Improving a nanobody against a Kitasatospora protein

The target is a putative peptidoglycan binding protein from Kitasatospora, and the sequence used here may be one domain of it. The binding site is built mostly from loops and strands, with aromatic side chains lying beside polar and charged groups.

Target sequence: MSRVFRVIAATALAVSGLWIGTAQASAASLPTCTKQDFFFYKPVADNGSDSCIMGYGNQGDGVVALQRALAQCNNIFIGVDGIYGSETKSAVVQIQRAAGITQDGVYGPNTRSHMHFLYIGGSTPYCI

Starting nanobody (VHH): QVQLQESGGGLVQAGGSLRLSCAASGSTSNILIMGWYRQAPGKEREFVAAIFRKGITNYADSVKGRFTISRDNAKNTVYLQMNSLKPEDTAVYYCAVYIERPDSHTYWGQGTQVTVSS

Backbone model:
């Protein structure tokens, strides 16, 4: 059973019109990748979206999925312990460096778009 | 948002057949993969079968030759024909669909029980 916390939004009046004073959910605020996808060794959020983020200190099935993808389909052979530590961060930096994108060691949609993931359908999985 | 409705589960004797259906509704224009997973009590979830938009199919070794997956792209519906059922096929069967674009997302059904009695 999930608990929903409600925040009363303060509406600010603007000189020229209607204001929506909600602190705006930043469109850049992504949920944590907490799970492995059903079709791929790929990190997903609780709702199944692959628009999610992980970094140093994260743990769990999302990290396991990332570590599997790195080893199985991206030629970066690291342990699969479900802990986003220095080894996993360094592996993500390697992907980011090879892709020519920001090397912050944080897994997110931009890094994901430069990786391949093991499709786990059938008896002979392959990388997509 | 995508909603999945599974049907066709039930009780059947060993050697019998069942046909599962799963209809996807909502924002369904980009469903790349439709498939089935199953989970028996006390076991991890197991891949059963999947079918891509263009008709490429994949099956777990345990069901090859007995199960056939198909899809109707116009209805966004996936089917699993299960023949020669065995007691070890007893599980909750989950439909799943993978939307490739604009943001990749896997949607998951609530599951339908299949029970194969000896």
């Amino acid at each position: 059973m999930s608990r929903v916390f409600r925040v009363i939004a303060a509406t600010a009046l603007a000189v020229s019109g209607l204001w929506i004073g909600t602190a705006q959910a930043s469109a850049a605020s992504l949920p944590t990748c907490t799970k492995q996808d059903f079709f791929f060794y790929k990190p997903v959020a609780d709702n199944g979206s692959d628009s999610c983020i992980m970094g140093y200190g994260n743990q769990g099935d999302g990290v396991v999925a990332l570590q599997r993808a790195l080893a199985q389909c991206n030629n970066i052979f690291i342990g699969v312990d479900g802990i986003y530590g220095s080894e996993t961060k360094s592996a993500v930096v390697q992907i980011q460096r090879a892709a020519g994108i920001t090397q912050d060691g944080v897994y997110g949609p931009n890094t994901r778009s430069h990786m391949h993931f093991l499709y786990i359908g059938g008896s002979t999985p392959y990388c997509i | 948002q995508v909603q999945l409705q599974e049907s066709g589960g039930g009780l059947v004797q060993a050697g019998g057949s069942l046909r599962l259906s799963c209809a996807a509704s909502g924002s369904t224009s980009n469903i790349l993969i439709m498939g089935w997973y199953r989970q028996a009590p006390g076991k991890e979830r197991e891949f059963v079968a999947a079918i891509f938009r263009k008709g490429i199919t994949n099956y777990a070794d345990s069901v090859k030759g007995r199960f056939t997956i198909s899809r109707d792209n116009a209805k966004n519906t996936v089917y699993l024909q299960m023949n020669s059922l065995k007691p070890e096929d007893t599980a909750v069967y989950y439909c799943a669909v993978y939307i490739e674009r604009p943001d990749s997302h896997t949607y998951w059904g609530q599951g339908t029980q299949v029970t194969v009695s000896s």

All structures and binding effects described here are computed predictions, not experimental findings. Residues are numbered sequentially along each chain, not by an antibody scheme. Each variant is compared with the parent sequence, meaning the best design so far.

At the start, the binder's Ile33 in CDR1 and Tyr98 in CDR3 rest against target Phe39 and Phe40, while Phe52 and Asn58 in CDR2 meet target Tyr119. Framework residues Tyr37, Arg45 and Trp108 gather around target Phe38, and CDR3 residues 104 to 106 hydrogen-bond to the target loop from Asn47 to Asp50.

Under Tyr59Leu, in the binder's CDR2, predicted binding to the target is worse. Tyr59 has no steady contact with the target, yet the variant cannot be placed on it with confidence. The contacts do not explain this loss, and the parent sequence stays as it is.

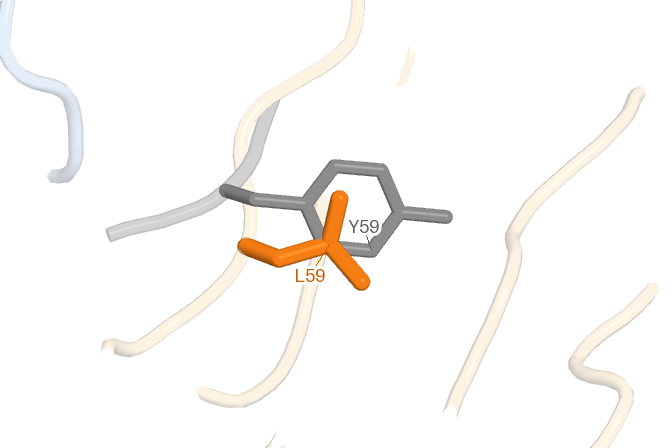
Tyr59Leu, with no target residue near enough to draw; in close-ups the old side chain is gray, the new one orange and target residues blue. Only one of the repeated predictions is pictured each time, with dashes for its possible hydrogen bonds; only those that persist from model to model count as bonds in the text.

Introducing Ala50Gly into CDR2 decreases the binder's predicted affinity. The alanine methyl group only grazes target Phe39 and Tyr119, and without it no reliable binding pose emerges. Glycine may leave a small gap or loosen the local backbone, so Ala50 is retained.

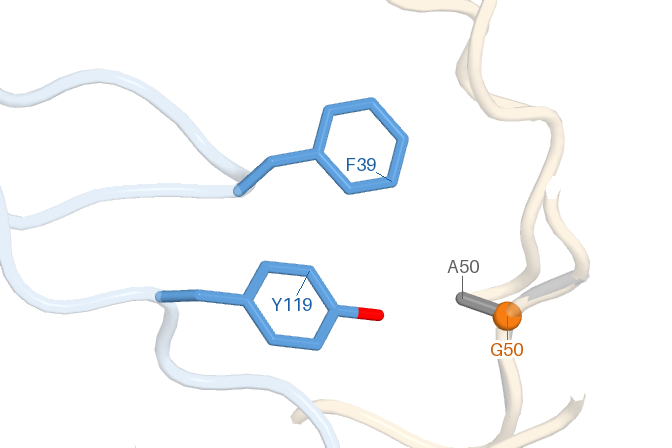
Ala50Gly laid onto the parent's pose, beside target Phe39 and Tyr119.

The paired CDR2 change of Ala50Gln and Asn58Trp is predicted to hurt binding badly. In the parent, Asn58 hydrogen-bonds to target Tyr119 and lies against Gly121, while Ala50 sits at the edge of the aromatic patch. The variant's placement is uncertain. Both new side chains are larger and may crowd the interface, but their effects cannot be separated, and neither is kept.

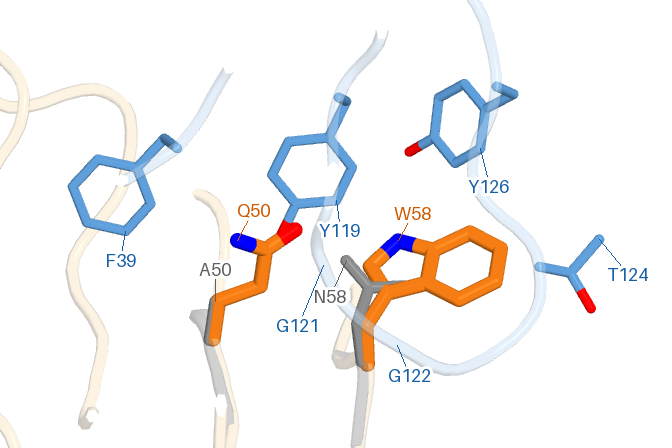
Ala50Gln and Asn58Trp laid onto the parent's pose, with target residues including Phe39, Tyr119 and Gly121.

Owing to Pro102Asp in CDR3, the modelled complex strengthens. Pro102 makes no lasting contact, and the new aspartate only brushes target Arg112. The larger difference is next door, where binder Asp103 gains a salt bridge with target Arg112 and a hydrogen bond to Ser51, although it also approaches the like charge of target Asp50. Removing the rigid proline plausibly lets the loop present this neighbor better. Pro102Asp joins the parent sequence.

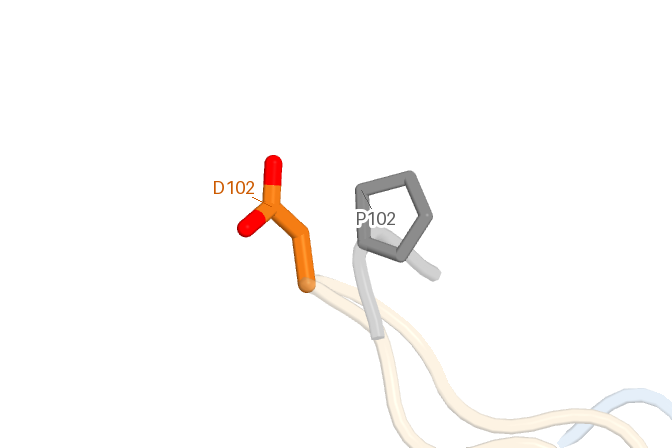
Pro102Asp, with the old binder laid onto the new pose and no target residue near enough to draw.

Asn58Leu in CDR2 and Ser104Lys in CDR3 together leave the nanobody a weaker binder in the prediction. Leu58 touches target Tyr119 and Tyr126 but lacks the hydrogen bonds that the parent's asparagine makes to Tyr119 and the Gly121 backbone. Ser104 bonds through its backbone to target Asp50, whereas Lys104 finds no steady partner. The pose shifts, and binder Asp103 loses its links to target Ser51 and Arg112. New framework contacts with target Tyr119 and Gly122 apparently do not compensate, and both mutations are dropped.

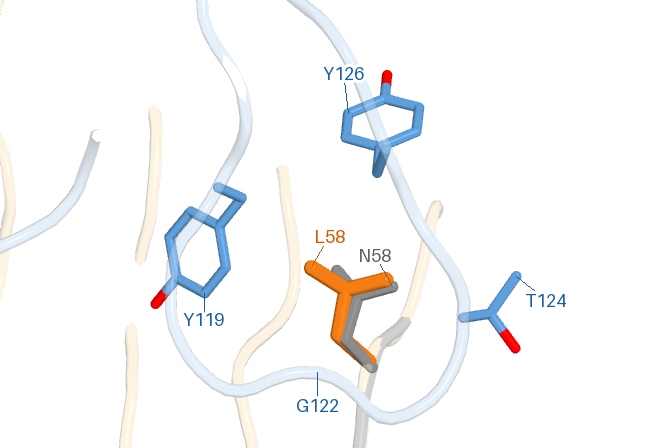
Asn58Leu, with the old binder laid onto the new pose, near target Tyr119, Gly122, Thr124 and Tyr126.

Under His105Arg in CDR3, computed binding is worse. Arginine preserves the hydrogen bond to the backbone of target Asn47 but not the histidine's close fit against Asn47, Gly48 and Ser49. Elsewhere, binder Asp102 gains a backbone hydrogen bond to target Arg112, while the Asp103 salt bridge and the bond from binder Thr106 to target Gly48 are among the losses. The compact ring seems to seat this loop better than a long, flexible chain, and His105 stays.

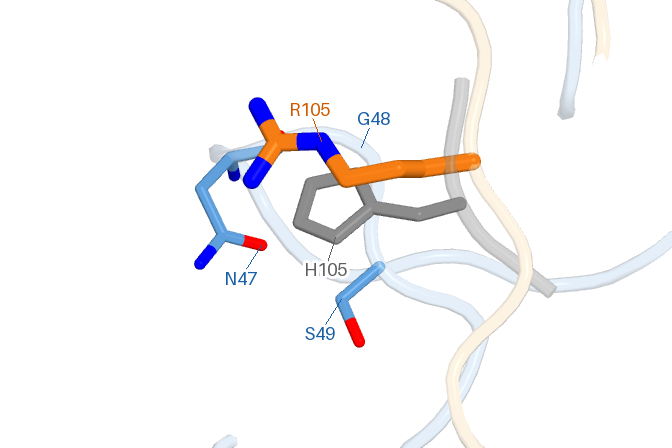
His105Arg beside target Asn47, Gly48 and Ser49.

Introducing Glu100Lys and Ser104Leu into CDR3 greatly increases predicted affinity. Glu100 has no steady contact, whereas Lys100 lies against target Ile128. Position 104 gives up its bonds to target Asp50, and the leucine settles against Phe40, Lys42 and Phe117, with its backbone hydrogen-bonded to Arg112. Aromatic rings and the hydrocarbon stem of a lysine make suitable surroundings for a nonpolar side chain, which may explain much of the gain, although this variant does not separate the mutations.

The whole pose also moves. Binder Leu32 reaches target Ile128, framework Glu44 forms a salt bridge with target Lys35, and framework Arg45 leaves target Phe38 to bond with the Asn47 backbone. Binder Ile33 and Phe47 lose touch with target Tyr119 and Gly121, respectively. Both mutations are carried forward.

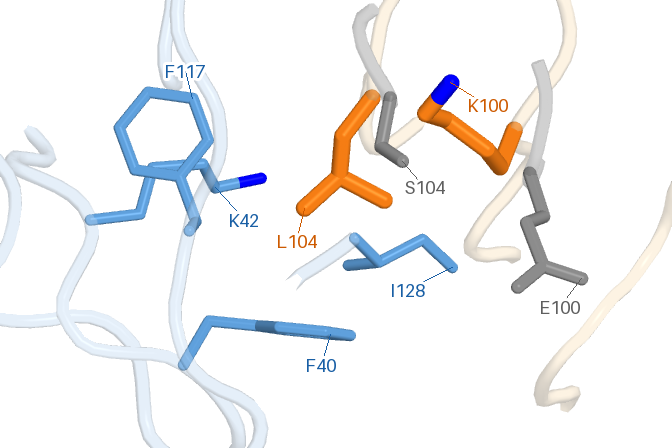
Glu100Lys and Ser104Leu, with the old binder laid onto the new pose, among target Phe40, Lys42, Phe117 and Ile128.

The combined CDR3 change of Asp103Leu and Thr106Gly is expected to hurt binding severely. In the parent, Asp103 pairs with target Arg112 and touches Ser113, while Thr106 hydrogen-bonds to target Lys42 and, through its backbone, to Asp50. The variant yields no dependable pose. Leucine cannot form a salt bridge and glycine has no hydroxyl, so either loss could be responsible. Both mutations are discarded.

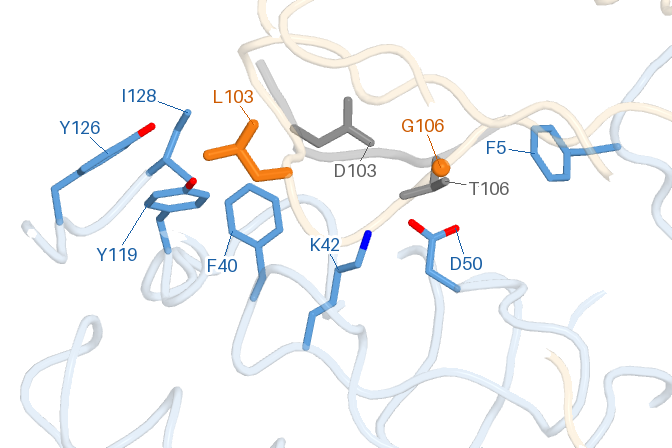
Asp103Leu and Thr106Gly laid onto the parent's pose, with target residues including Phe40, Lys42 and Asp50.

Owing to His105Arg, now made in the newer parent sequence, the modelled complex weakens sharply. In this pose His105 hydrogen-bonds to both target Asp50 and Arg112, and with arginine the binder's position becomes uncertain. Histidine can both donate and accept hydrogen bonds, whereas arginine would bring extra length and a positive charge close to Arg112. That mismatch is a likely cause, and histidine is again retained.

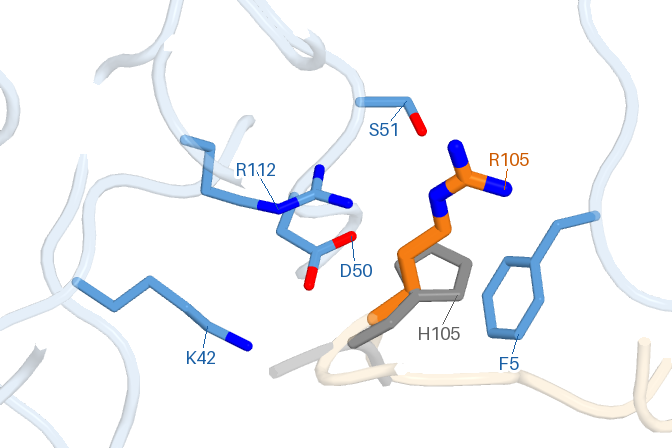
His105Arg laid onto the parent's pose, near target Lys42, Asp50, Ser51 and Arg112.

Phe52Leu in CDR2 is predicted to leave the nanobody a stronger binder. Phenylalanine contacts target Phe39 and Tyr119, and leucine keeps only Tyr119, but binder Asn58 gains a hydrogen bond to the backbone of target Gly121. The smaller nonpolar side chain may let CDR2 settle more comfortably, a reminder to look beyond a residue's own contacts. Leu52 enters the parent sequence.

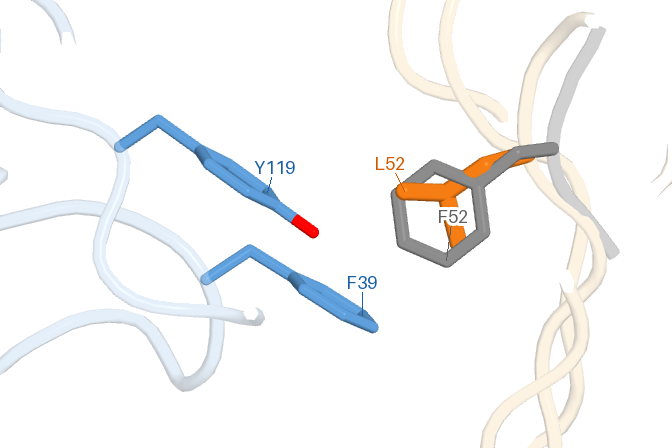
Phe52Leu beside target Phe39 and Tyr119.

Under Leu32Ser in CDR1 and Leu52Ser in CDR2, predicted binding is far worse. These leucines cover target Ile128 and Tyr119, respectively, and the serine variant has no trustworthy placement. Small polar side chains are probably poor substitutes on such nonpolar surfaces, though the share of each mutation is unknown. Both leucines stay.

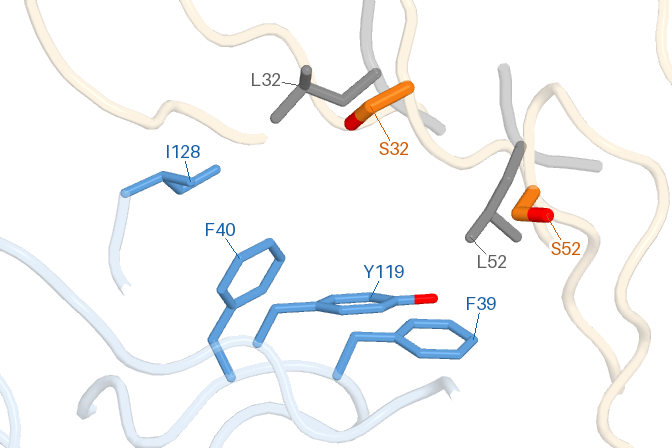
Leu32Ser and Leu52Ser with target Phe39, Phe40, Tyr119 and Ile128.

Introducing Leu104Ile into CDR3 greatly decreases computed affinity. Isoleucine still touches target Phe40 and reaches Ile128, but it no longer nestles against Lys42 and Phe117, and its backbone hydrogen bond moves from Arg112 to Lys42. Binder Leu32 also loses target Ile128. Since the two side chains are isomers, shape is the likely issue: isoleucine branches closer to the backbone. Leu104 is kept.

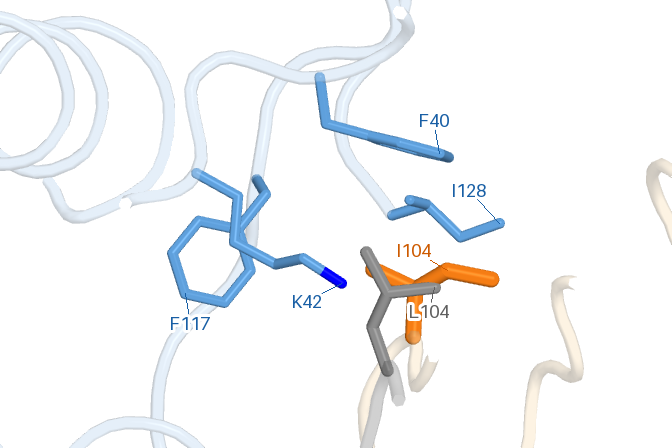
Leu104Ile among target Phe40, Lys42, Phe117 and Ile128.

The Leu104Ser change, which restores the starting residue, hurts predicted binding severely. No clear pose is found, and serine is presumably too small and polar to replace leucine against target Phe40, Lys42 and Phe117. Because Lys100 is still present, this variant shows that Leu104 matters in its own right in the current parent sequence, which stays unchanged.

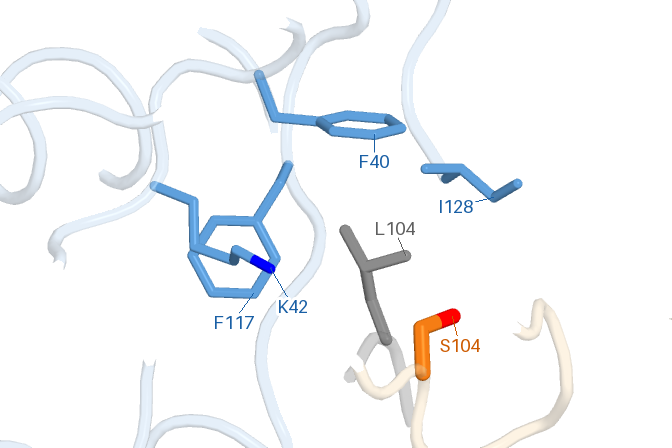
Leu104Ser laid onto the parent's pose, with target Phe40, Lys42, Phe117 and Ile128.

Owing to Asp103Pro in CDR3, the complex is expected to weaken greatly. Proline cannot reproduce the salt bridge to target Arg112, and the variant cannot be positioned reliably. Together with the earlier variant containing Leu103, this suggests that the negative charge matters, although proline could also distort the backbone beside Leu104. The mutation is rejected.

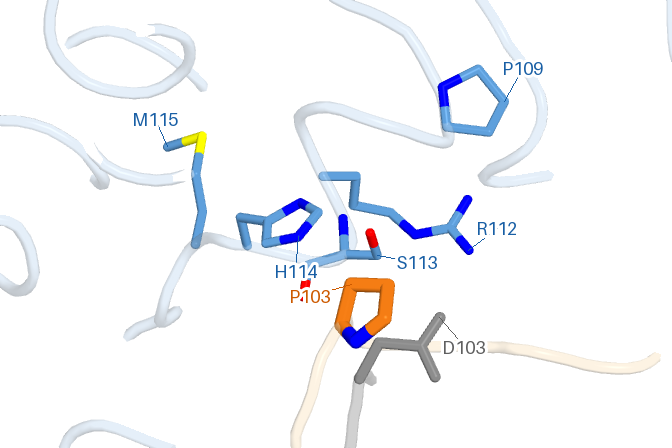
Asp103Pro laid onto the parent's pose, with target residues including Arg112 and Ser113.

Ile33Met in CDR1 leaves the nanobody a weaker binder in the model. Methionine maintains isoleucine's contacts with target Phe39 and Phe40 and adds Tyr119, so the contacts alone do not account for the result. Its more flexible chain may cost more to hold in place. Ile33 remains.

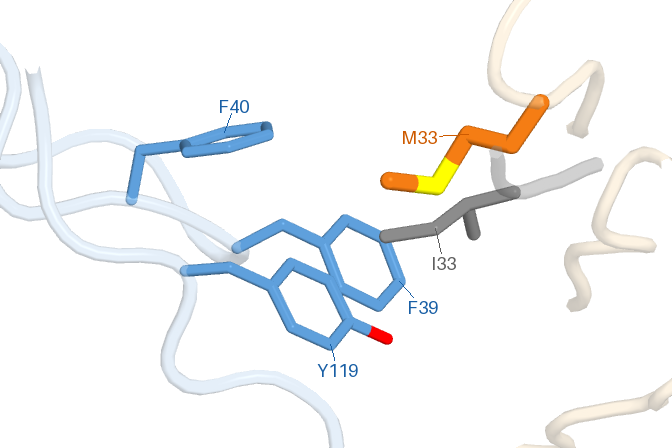
Ile33Met beside target Phe39, Phe40 and Tyr119.

The best design overall carries Phe52Leu, Glu100Lys, Pro102Asp and Ser104Leu. It is predicted to bind far better than the starting nanobody, and its interface is modelled with confidence.

Final nanobody: QVQLQESGGGLVQAGGSLRLSCAASGSTSNILIMGWYRQAPGKEREFVAAILRKGITNYADSVKGRFTISRDNAKNTVYLQMNSLKPEDTAVYYCAVYIKRDDLHTYWGQGTQVTVSS

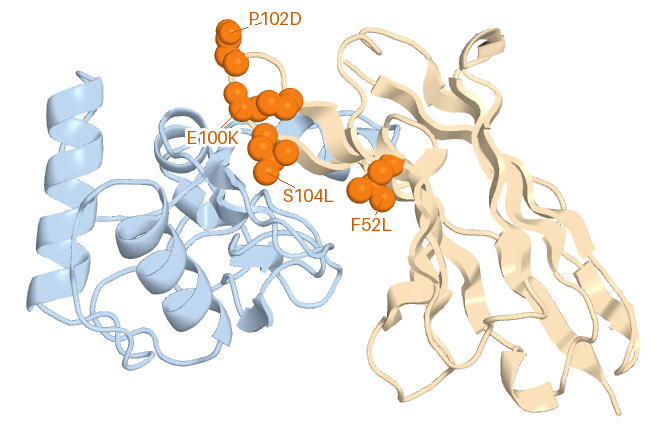
The whole final complex, with the target pale blue, the binder pale orange and the side chains that differ from the start as orange spheres.

For this target, the predictions favor a CDR3 with a well-fitted nonpolar residue between polar partners. Binder position 104 prefers leucine against target Phe40, Lys42 and Phe117. Around it, Asp103 pairs with target Arg112, His105 bridges target Asp50 and Arg112, and Thr106 bonds to target Lys42. Aspartate is favored over proline at 102, while the separate value of Lys100 is untested.

Outside CDR3, the predictions favor aliphatic side chains on the target's nonpolar surface: binder Ile33 on Phe39 and Phe40, a small Ala50 on Phe39, Leu52 on Tyr119 and Leu32 on Ile128. Framework Tyr37 and Phe47 cover target Phe38, while binder Glu44 and Asn58 add polar links to target Lys35 and Gly121. Among single changes, the predictions argue against isoleucine or serine at 104, proline at 103, arginine at 105, glycine at 50, methionine at 33 and leucine at 59. On the evidence of paired changes only, they also disfavor enlarging 50 and 58 together or replacing both Leu32 and Leu52 with serine.